Student: How does a nanobody grip a surface where broad, greasy helix faces lie beside charged side chains? My target is the RNase III domain of Ribonuclease 3 from Francisella philomiragia subsp. philomiragia.

Target: YSRLYKILGYSFKNYTLLVRALTHRSKTKKNYERLEFLGDSILGFVIAEVLYMEFPDLAEGKLSQIRSKLVKGVTLANLALNFKLDEYIILGASEQGGHKREKILEDVFEAIIGAIYLDSD

Starting nanobody: EVQLVESGGGLVQPGGSLRLSCAASGRTPGIPAMGWFRQAPGQEREFVALIRWGDGDTDYSDSAKGRFTISRDNAKNTVYLQMNSLKPEDTGVYFCAALAILHPAEMYWGQGTQVTVSS

Co-folded model of the target and the binder:
Amino acid sequence: YSRLYKILGYSFKNYTLLVRALTHRSKTKKNYERLEFLGDSILGFVIAEVLYMEFPDLAEGKLSQIRSKLVKGVTLANLALNFKLDEYIILGASEQGGHKREKILEDVFEAIIGAIYLDSD
Amino acid sequence: EVQLVESGGGLVQPGGSLRLSCAASGRTPGIPAMGWFRQAPGQEREFVALIRWGDGDTDYSDSAKGRFTISRDNAKNTVYLQMNSLKPEDTGVYFCAALAILHPAEMYWGQGTQVTVSS
Repeated sequence: YSRLYKILGYSFKNYTLLVRALTHRSKTKKNYERLEFLGDSILGFVIAEVLYMEFPDLAEGKLSQIRSKLVKGVTLANLALNFKLDEYIILGASEQGGHKREKILEDVFEAIIGAIYLDSD
Repeated sequence: EVQLVESGGGLVQPGGSLRLSCAASGRTPGIPAMGWFRQAPGQEREFVALIRWGDGDTDYSDSAKGRFTISRDNAKNTVYLQMNSLKPEDTGVYFCAALAILHPAEMYWGQGTQVTVSS
């Protein structure tokens, strides 16, 4: 995974967290869904924090609008492709060829955020 | 590490136009959006415009809406701000910014380019 660590800018200490974050439910019960749940909340928090600190002139309504644009599924799927996560996604037989599906890319990206959070803290 | 270099600032008369450019280099994959901010002397830095990098969706401050247009050129890794119908109150230093969201989340800033609107 050394190439992936370079692209992410983070090197995992716990290999199991990384593999789980990359694994679709079609492959195993120990997949990315619980990490995605955690990562969704973390993403919302860190975006809100940055917007709060860096956009002091904006009212809450505009801040919420910008946050919504940044956490949209298409935005997260594009980020996942930029990180080359599609090359590392582990799919079961029923999902083969789905490495670039928007929903899978979105979910894996959030799961990676959740996994980094658990691995770093 | 992302480096942002702005250009295109200058002196212009009221009602005039300027086009700002921001070239991004060393860009990390974790930047979903780029934008423009401005700062007049003695004022806080204020939001002007934002563009989502992936699909080009845009957002504007109330003061910019209808007069300014943010755009991008993916081939050049460049973001533009077309400023029309410029007013003296648009005077300030214009900063390009990039929002990074993958550990840690933070803003990257350019050094700024001066825009002066005066007769």

Tutor: It has to cover the hydrocarbon without stranding charges away from water. The structures and binding effects here all come from computation, not measurement. Numbering runs sequentially along each chain, with no antibody scheme.

Initially, CDR3 lies on hydrophobic target residues including Ile47, Val50, Phe83 and Ile116. CDR2 forms salt bridges with target Lys62 and Lys69, CDR1 sits by target Leu79 and Phe83, and the framework covers target Phe55.

Student: What do p.Ala33Gly and p.Ile101Val do to the binder?

Tutor: Predicted affinity is lower, so the start remains the working design. Ala33 in CDR1 only grazes target Leu70, and glycine makes no steady contact. In CDR3, Ile101 packs against target Ile47, Leu79 and Phe109, while the shorter valine keeps only Ile47. An underfilled pocket is plausible, though glycine may also loosen CDR1.

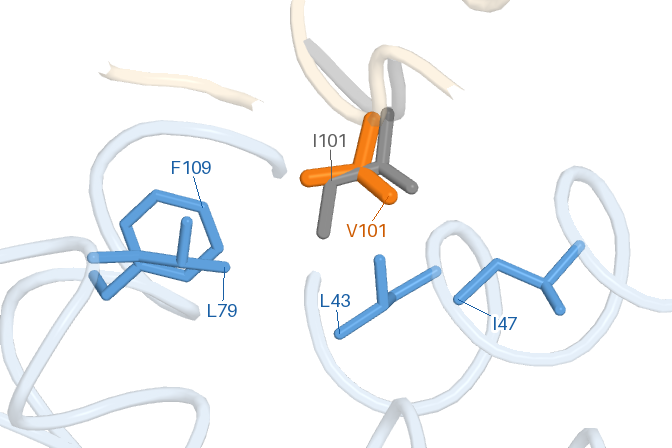
The p.Ile101Val mutation beside target Ile47, Leu79 and Phe109, with the old side chain gray, the new one orange and target residues blue. In every panel, a dashed line is a polar contact in that particular model; the text follows the consensus of the predictions, so the two can differ.

Student: And p.Gly30Lys with p.Asp57Glu?

Tutor: Predicted binding is much weaker, and both are dropped. Originally, Gly30 in CDR1 skims target Leu79 and Phe83, and Asp57 in CDR2 pairs with target Lys69. The mutant cannot be placed reliably, so its contacts are unknown. Charge beside that greasy patch could be costly, but this is conjecture.

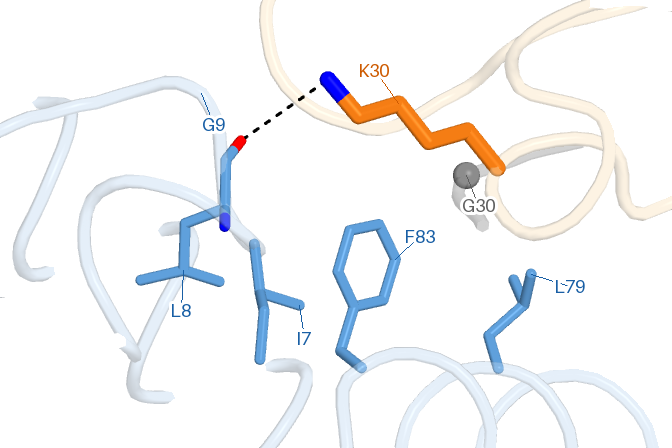
The p.Gly30Lys mutation near target Leu79 and Phe83.

Student: How about p.Gly54Ala and p.Thr58Ala in CDR2?

Tutor: Predicted affinity is higher, and this becomes the working design. Both positions initially make only glancing contact. Now Ala54 rests against target Asn78, the backbone of Ala58 hydrogen-bonds to target Lys69, and binder Asp59 gains a salt bridge to that lysine. The loop may seat better, though neither mutation can be credited alone.

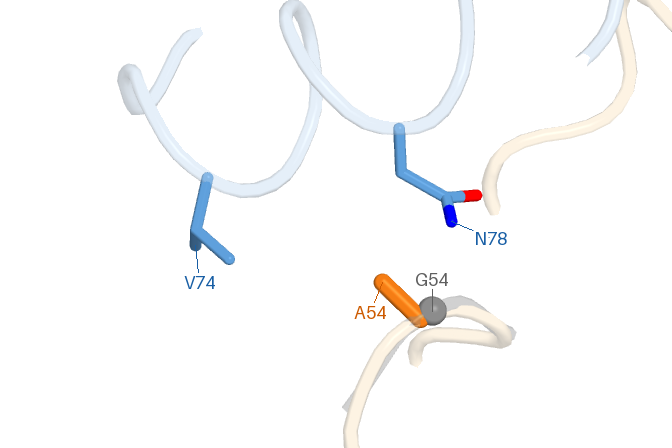
The p.Gly54Ala mutation beside target Val74 and Asn78.

Student: What about p.Arg52Ile with p.His103Tyr?

Tutor: This design is expected to be a stronger binder, and both carry forward. Arg52 in CDR2 hydrogen-bonds to the backbone of target Lys69 but brings positive charge near target Lys72. Isoleucine removes that charge and packs on target Lys69 and Leu70. In CDR3, His103 touches target Tyr10, whereas tyrosine spreads across target Ile42, Val46, Ile116 and Tyr117. Less repulsion and more buried hydrophobic surface could both contribute.

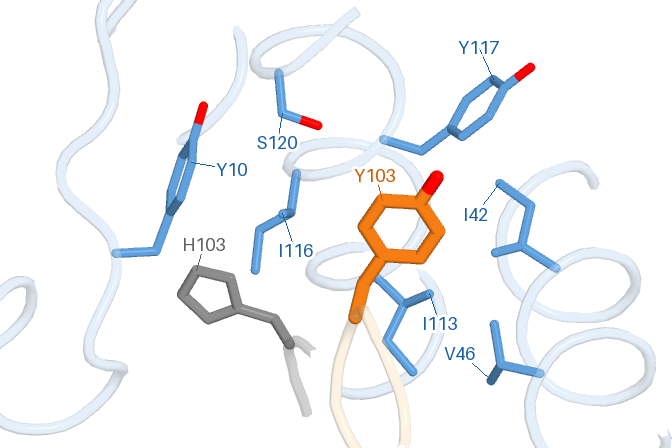
The p.His103Tyr mutation among target Tyr10, Ile42, Val46, Ile116 and Tyr117.

Student: What does p.Glu106Tyr do?

Tutor: Predicted affinity is about the same, so glutamate stays. Either side chain at this CDR3 position merely brushes target Val50, and the ring finds nothing more to cover.

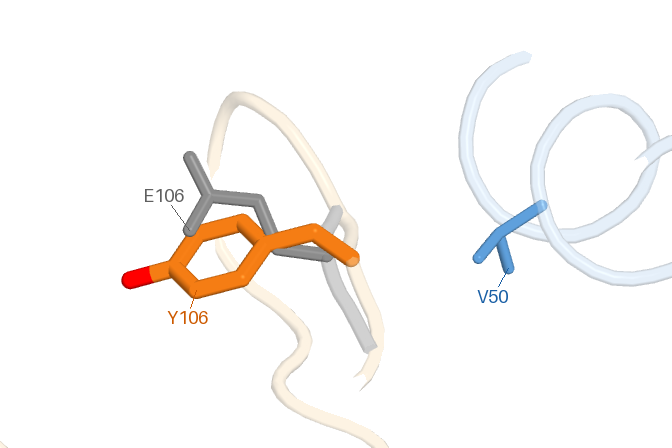
The p.Glu106Tyr mutation near target Val50.

Student: And p.Ile52Trp with p.Tyr103Lys?

Tutor: The pair underperforms in silico and is set aside. Trp52 keeps isoleucine's contacts and adds target Ile66. Lys103 turns to target Gly9 and Tyr10, hydrogen-bonding to the Gly9 backbone and leaving the hydrophobic patch that tyrosine covers. That loss is a likely cost, although tryptophan's bulk may also matter.

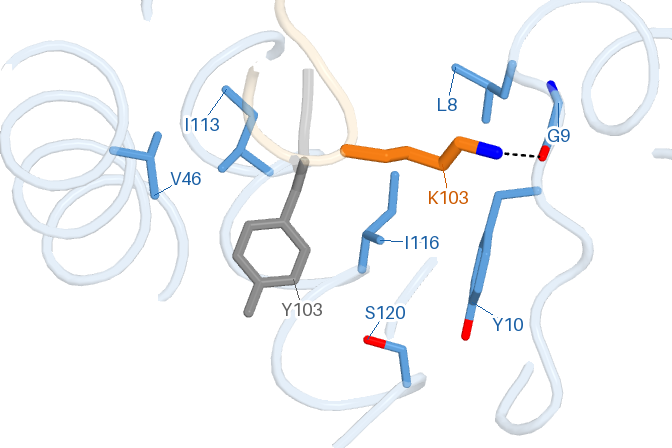
The p.Tyr103Lys mutation with target Gly9, Tyr10, Val46 and Ile116.

Student: What happens with p.Gly30Trp and p.Asp57Glu?

Tutor: Predicted binding is weaker, so neither is kept. Trp30 reaches target Ile7 and Phe83, but binder Pro29 loses its contact with Phe83. Binder Asp57 pairs with target Lys69 and Lys72, and glutamate retains only Lys72. The ring may just displace its neighbor. Since glutamate accompanies both mutations at position 30, their effects remain entangled.

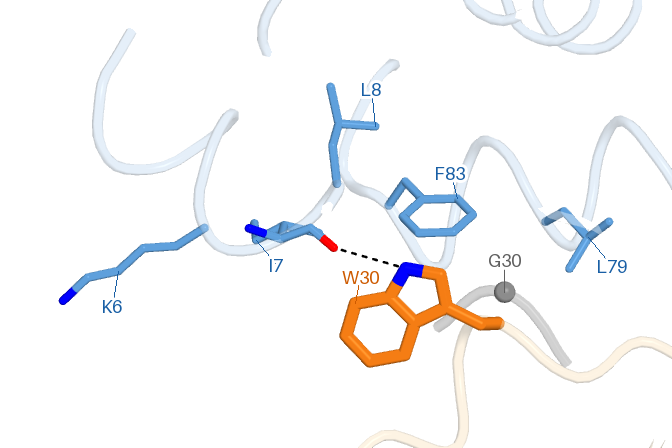
The p.Gly30Trp mutation beside target Ile7 and Phe83.

Student: What about p.Pro32Ala in CDR1?

Tutor: It is computed to be favorable and joins the working design. Proline touches target Leu70 and Leu79, while alanine keeps only Leu79. Elsewhere, however, binder Arg27 gains a hydrogen bond to the backbone of target Lys6, Pro29 reaches target Ile7, and Ala54 meets target Thr75. Removing the rigid ring perhaps lets the loop settle, outweighing the contacts lost.

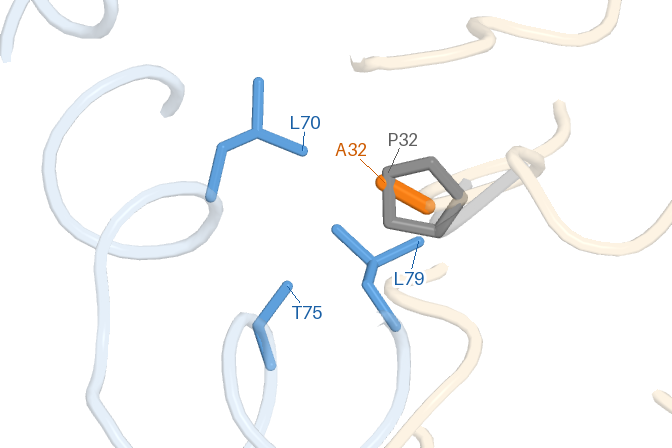
The p.Pro32Ala mutation near target Leu70, Thr75 and Leu79.

Student: How does p.Leu102Trp fare?

Tutor: Predicted binding is essentially unchanged, and leucine stays. This CDR3 leucine already nestles among target Leu8, Phe83, Phe109, Ile113 and Ile116. Tryptophan adds target Ile112 and a hydrogen bond to the Leu8 backbone, but CDR1 loses its new contacts with target Lys6 and Ile7. Gains and losses may cancel.

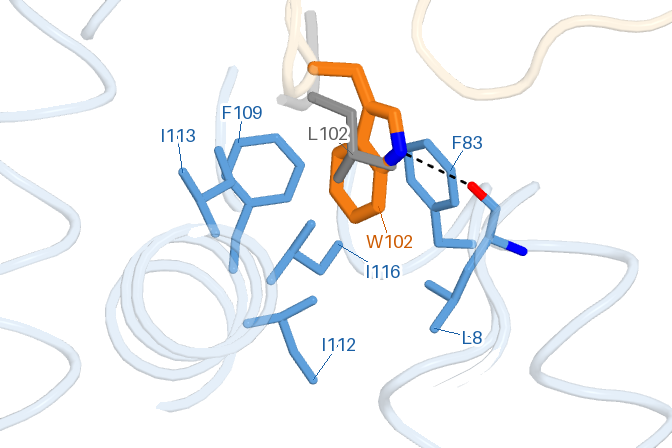
The p.Leu102Trp mutation among target Leu8, Phe83, Phe109, Ile112 and Ile116.

Student: And p.Leu102Pro with p.Tyr103Arg?

Tutor: Predicted affinity is lower, and both are discarded. Of leucine's partners, proline keeps only target Phe83. Arginine abandons tyrosine's patch for target Tyr10, much as lysine does. Together they uncover much of the hydrophobic surface under CDR3, which probably explains the drop.

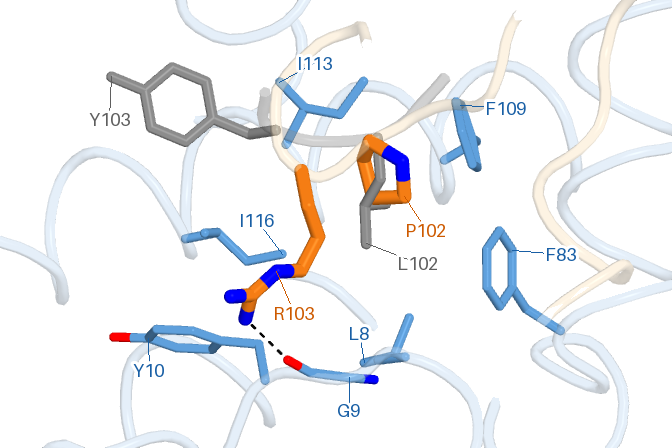
The p.Leu102Pro and p.Tyr103Arg mutations with target Tyr10, Phe83, Phe109 and Ile116.

Student: What about p.Ala32His with p.Asp59Pro?

Tutor: These are computed to be unfavorable, so the working design stands. His32 keeps target Leu79, adds Leu70 and Thr75, and hydrogen-bonds to the Leu70 backbone. Pro59 packs on target Ile66 and Lys69 but forfeits aspartate's salt bridges to Lys62 and Lys69. Crowding by histidine, backbone restriction by proline or the lost charge could each contribute.

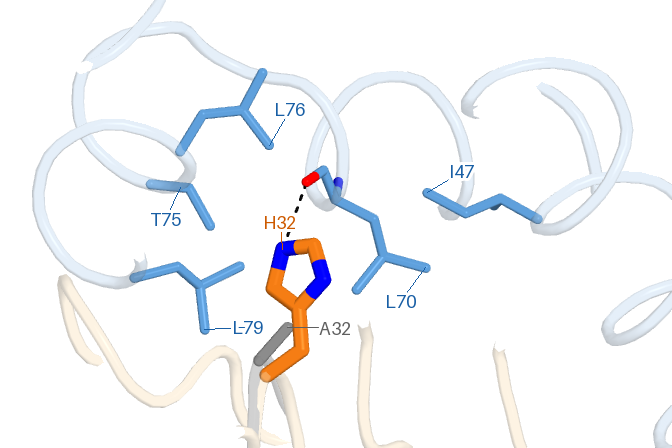
The p.Ala32His mutation beside target Leu70, Thr75 and Leu79.

Student: What does p.Asp57Ala do?

Tutor: Predicted affinity holds roughly level, and aspartate is retained. Alanine loses the salt bridge to target Lys69 and hardly reaches it, and binder Ala58 loses its hydrogen bond there too. The bridge apparently adds little, perhaps because water competes well for those charges.

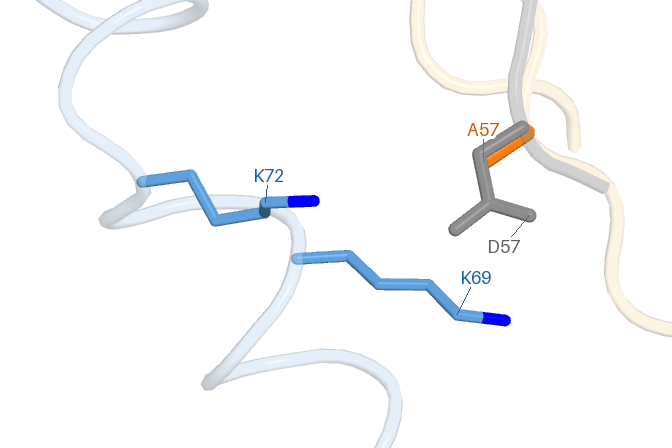
The p.Asp57Ala mutation near target Lys69 and Lys72.

Student: And p.Pro29Glu with p.Leu50Ile?

Tutor: The pair performs comparably in silico and is not adopted. Glu29 keeps proline's packing on target Asn82 and Phe83, losing Ile7 but adding a backbone hydrogen bond to Asn82. In CDR2, isoleucine meets target Ile66 just as leucine does. Both look like even trades.

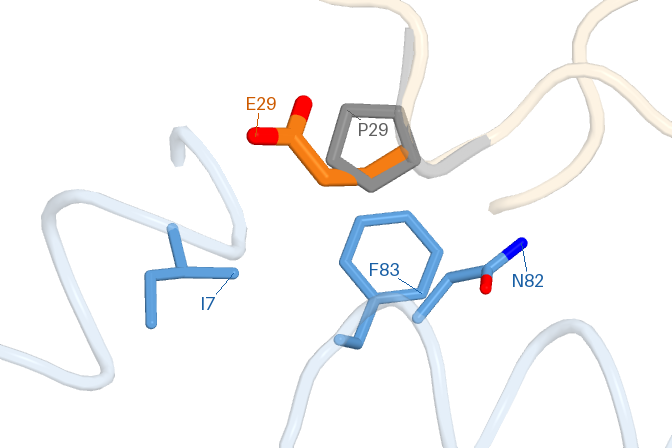
The p.Pro29Glu mutation beside target Ile7, Asn82 and Phe83.

Student: What about p.Ile52Gln?

Tutor: Predicted binding is about equal, so isoleucine stays. Glutamine still lies against target Lys69 but loses Leu70. Hydrophobic packing here therefore seems dispensable, and the earlier gain may owe more to removing arginine or introducing Tyr103.

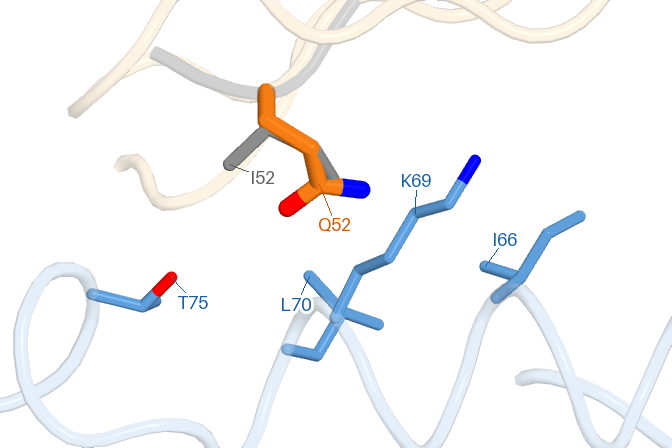
The p.Ile52Gln mutation near target Lys69 and Leu70.

Student: How does p.Arg27His fare?

Tutor: It is computed to be neutral, and arginine remains. Both residues hydrogen-bond from CDR1 to the backbone of target Lys6 and Ile7, suggesting that this contact needs a hydrogen-bonding partner more than a full positive charge.

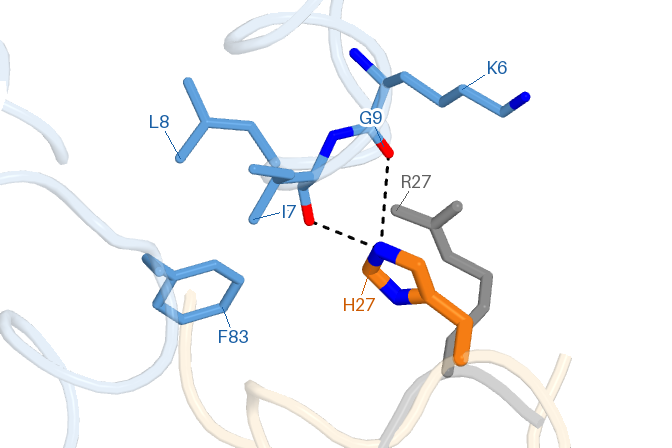
The p.Arg27His mutation beside target Lys6 and Ile7.

Student: And p.Ile31Asp with p.Ile52Arg?

Tutor: This design is expected to be a weaker binder and is not kept. Position 31 in CDR1 scarcely meets target Leu79 with either side chain. Arg52 hydrogen-bonds to target Thr75 and the Lys69 backbone but gives up Leu70. Positive charge among the target's lysines may be costly, though Asp31 could also disturb CDR1.

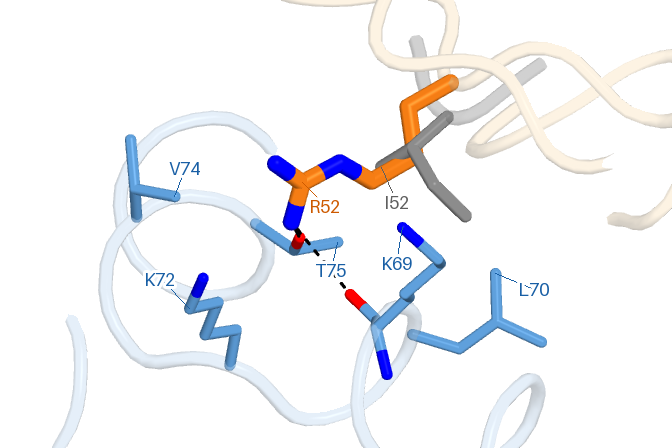
The p.Ile52Arg mutation among target Lys69, Leu70, Lys72 and Thr75.

Student: What about p.Ile52Asn with p.Leu99Phe?

Tutor: Predicted affinity is lower, leaving the working design unchanged. Asn52 trades packing for hydrogen bonds to target Thr75 and the Lys69 backbone. In CDR3, Phe99 adds target Ile47 and Leu51 to leucine's Val50 and Leu70, while several CDR2 contacts disappear. The ring may be too large, or asparagine may fit poorly; the contacts don't settle which.

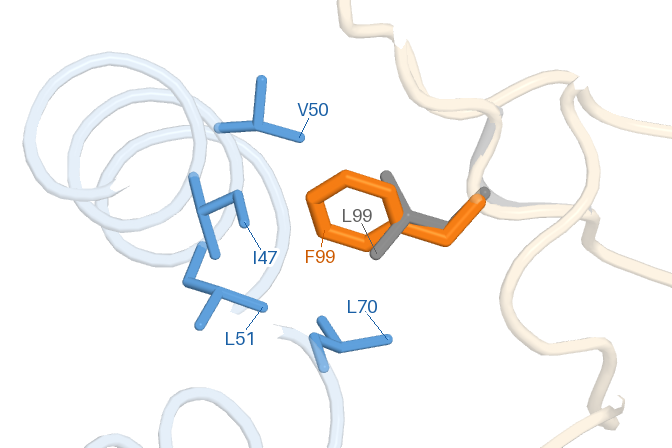
The p.Leu99Phe mutation among target Ile47, Val50, Leu51 and Leu70.

Student: And p.Asp59Phe?

Tutor: Predicted binding is much the same, so aspartate stays. Phenylalanine replaces the salt bridges to target Lys62 and Lys69 with packing on Gln65, Ile66 and Lys69, while binder Asp55 takes up pairing with Lys69. Lost charge alone is thus an unlikely explanation for the result with Pro59.

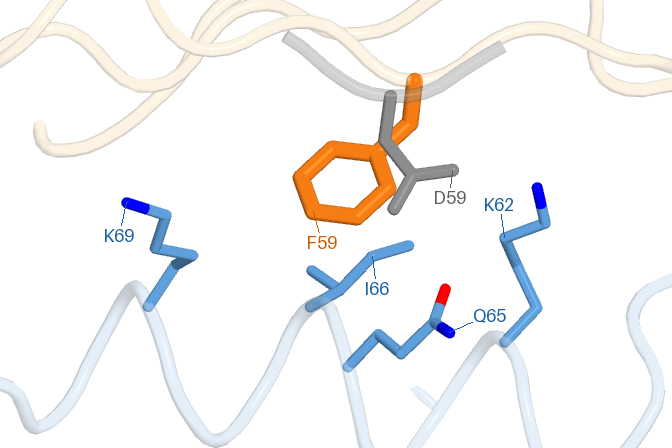
The p.Asp59Phe mutation beside target Lys62, Gln65, Ile66 and Lys69.

Student: Which design is best overall?

Tutor: The one carrying p.Pro32Ala, p.Arg52Ile, p.Gly54Ala, p.Thr58Ala and p.His103Tyr. Its predicted binding is far stronger than the start's, and its interface is modelled with confidence.

Final nanobody: EVQLVESGGGLVQPGGSLRLSCAASGRTPGIAAMGWFRQAPGQEREFVALIIWADGDADYSDSAKGRFTISRDNAKNTVYLQMNSLKPEDTGVYFCAALAILYPAEMYWGQGTQVTVSS

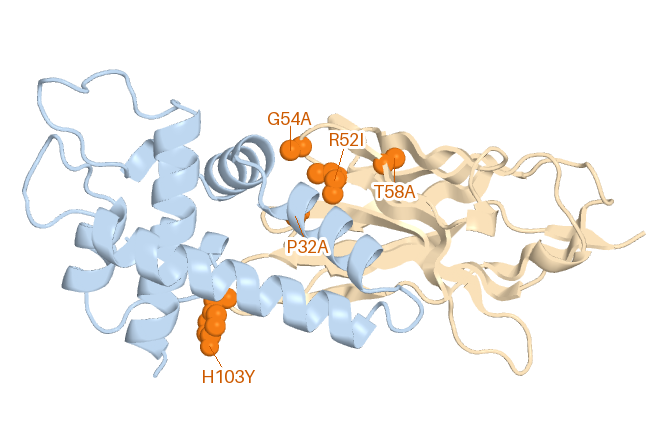
The final complex, with the target pale blue, the binder pale orange and side chains that differ from the start as orange spheres.

Student: So what does this target want from a binder?

Tutor: The predictions favor a hydrophobic CDR3: Leu99 on target Val50 and Leu70, Ile101 against target Ile47, Leu79 and Phe109, leucine or tryptophan at 102 by target Leu8 and Phe83, and Tyr103 across target Ile42, Val46, Ile116 and Tyr117. Binder Phe37, Phe47 and Met107 also cover target Phe55, though these go unvaried.

Around that core, they favor small alanines at binder positions 32, 54 and 58, and uncharged isoleucine or glutamine at 52. The acids at binder positions 57 and 59 suit the target's lysines, but each appears individually replaceable.

They disfavor designs that shrink 101 or 102, put positive charge at 52 or 103, or combine a large residue at 30 with Glu57, although all of that rests on paired mutations. Extra bulk at 102 or 106 brings no predicted gain, so covering the hydrophobic patches while letting the loops settle seems to matter more than adding contacts.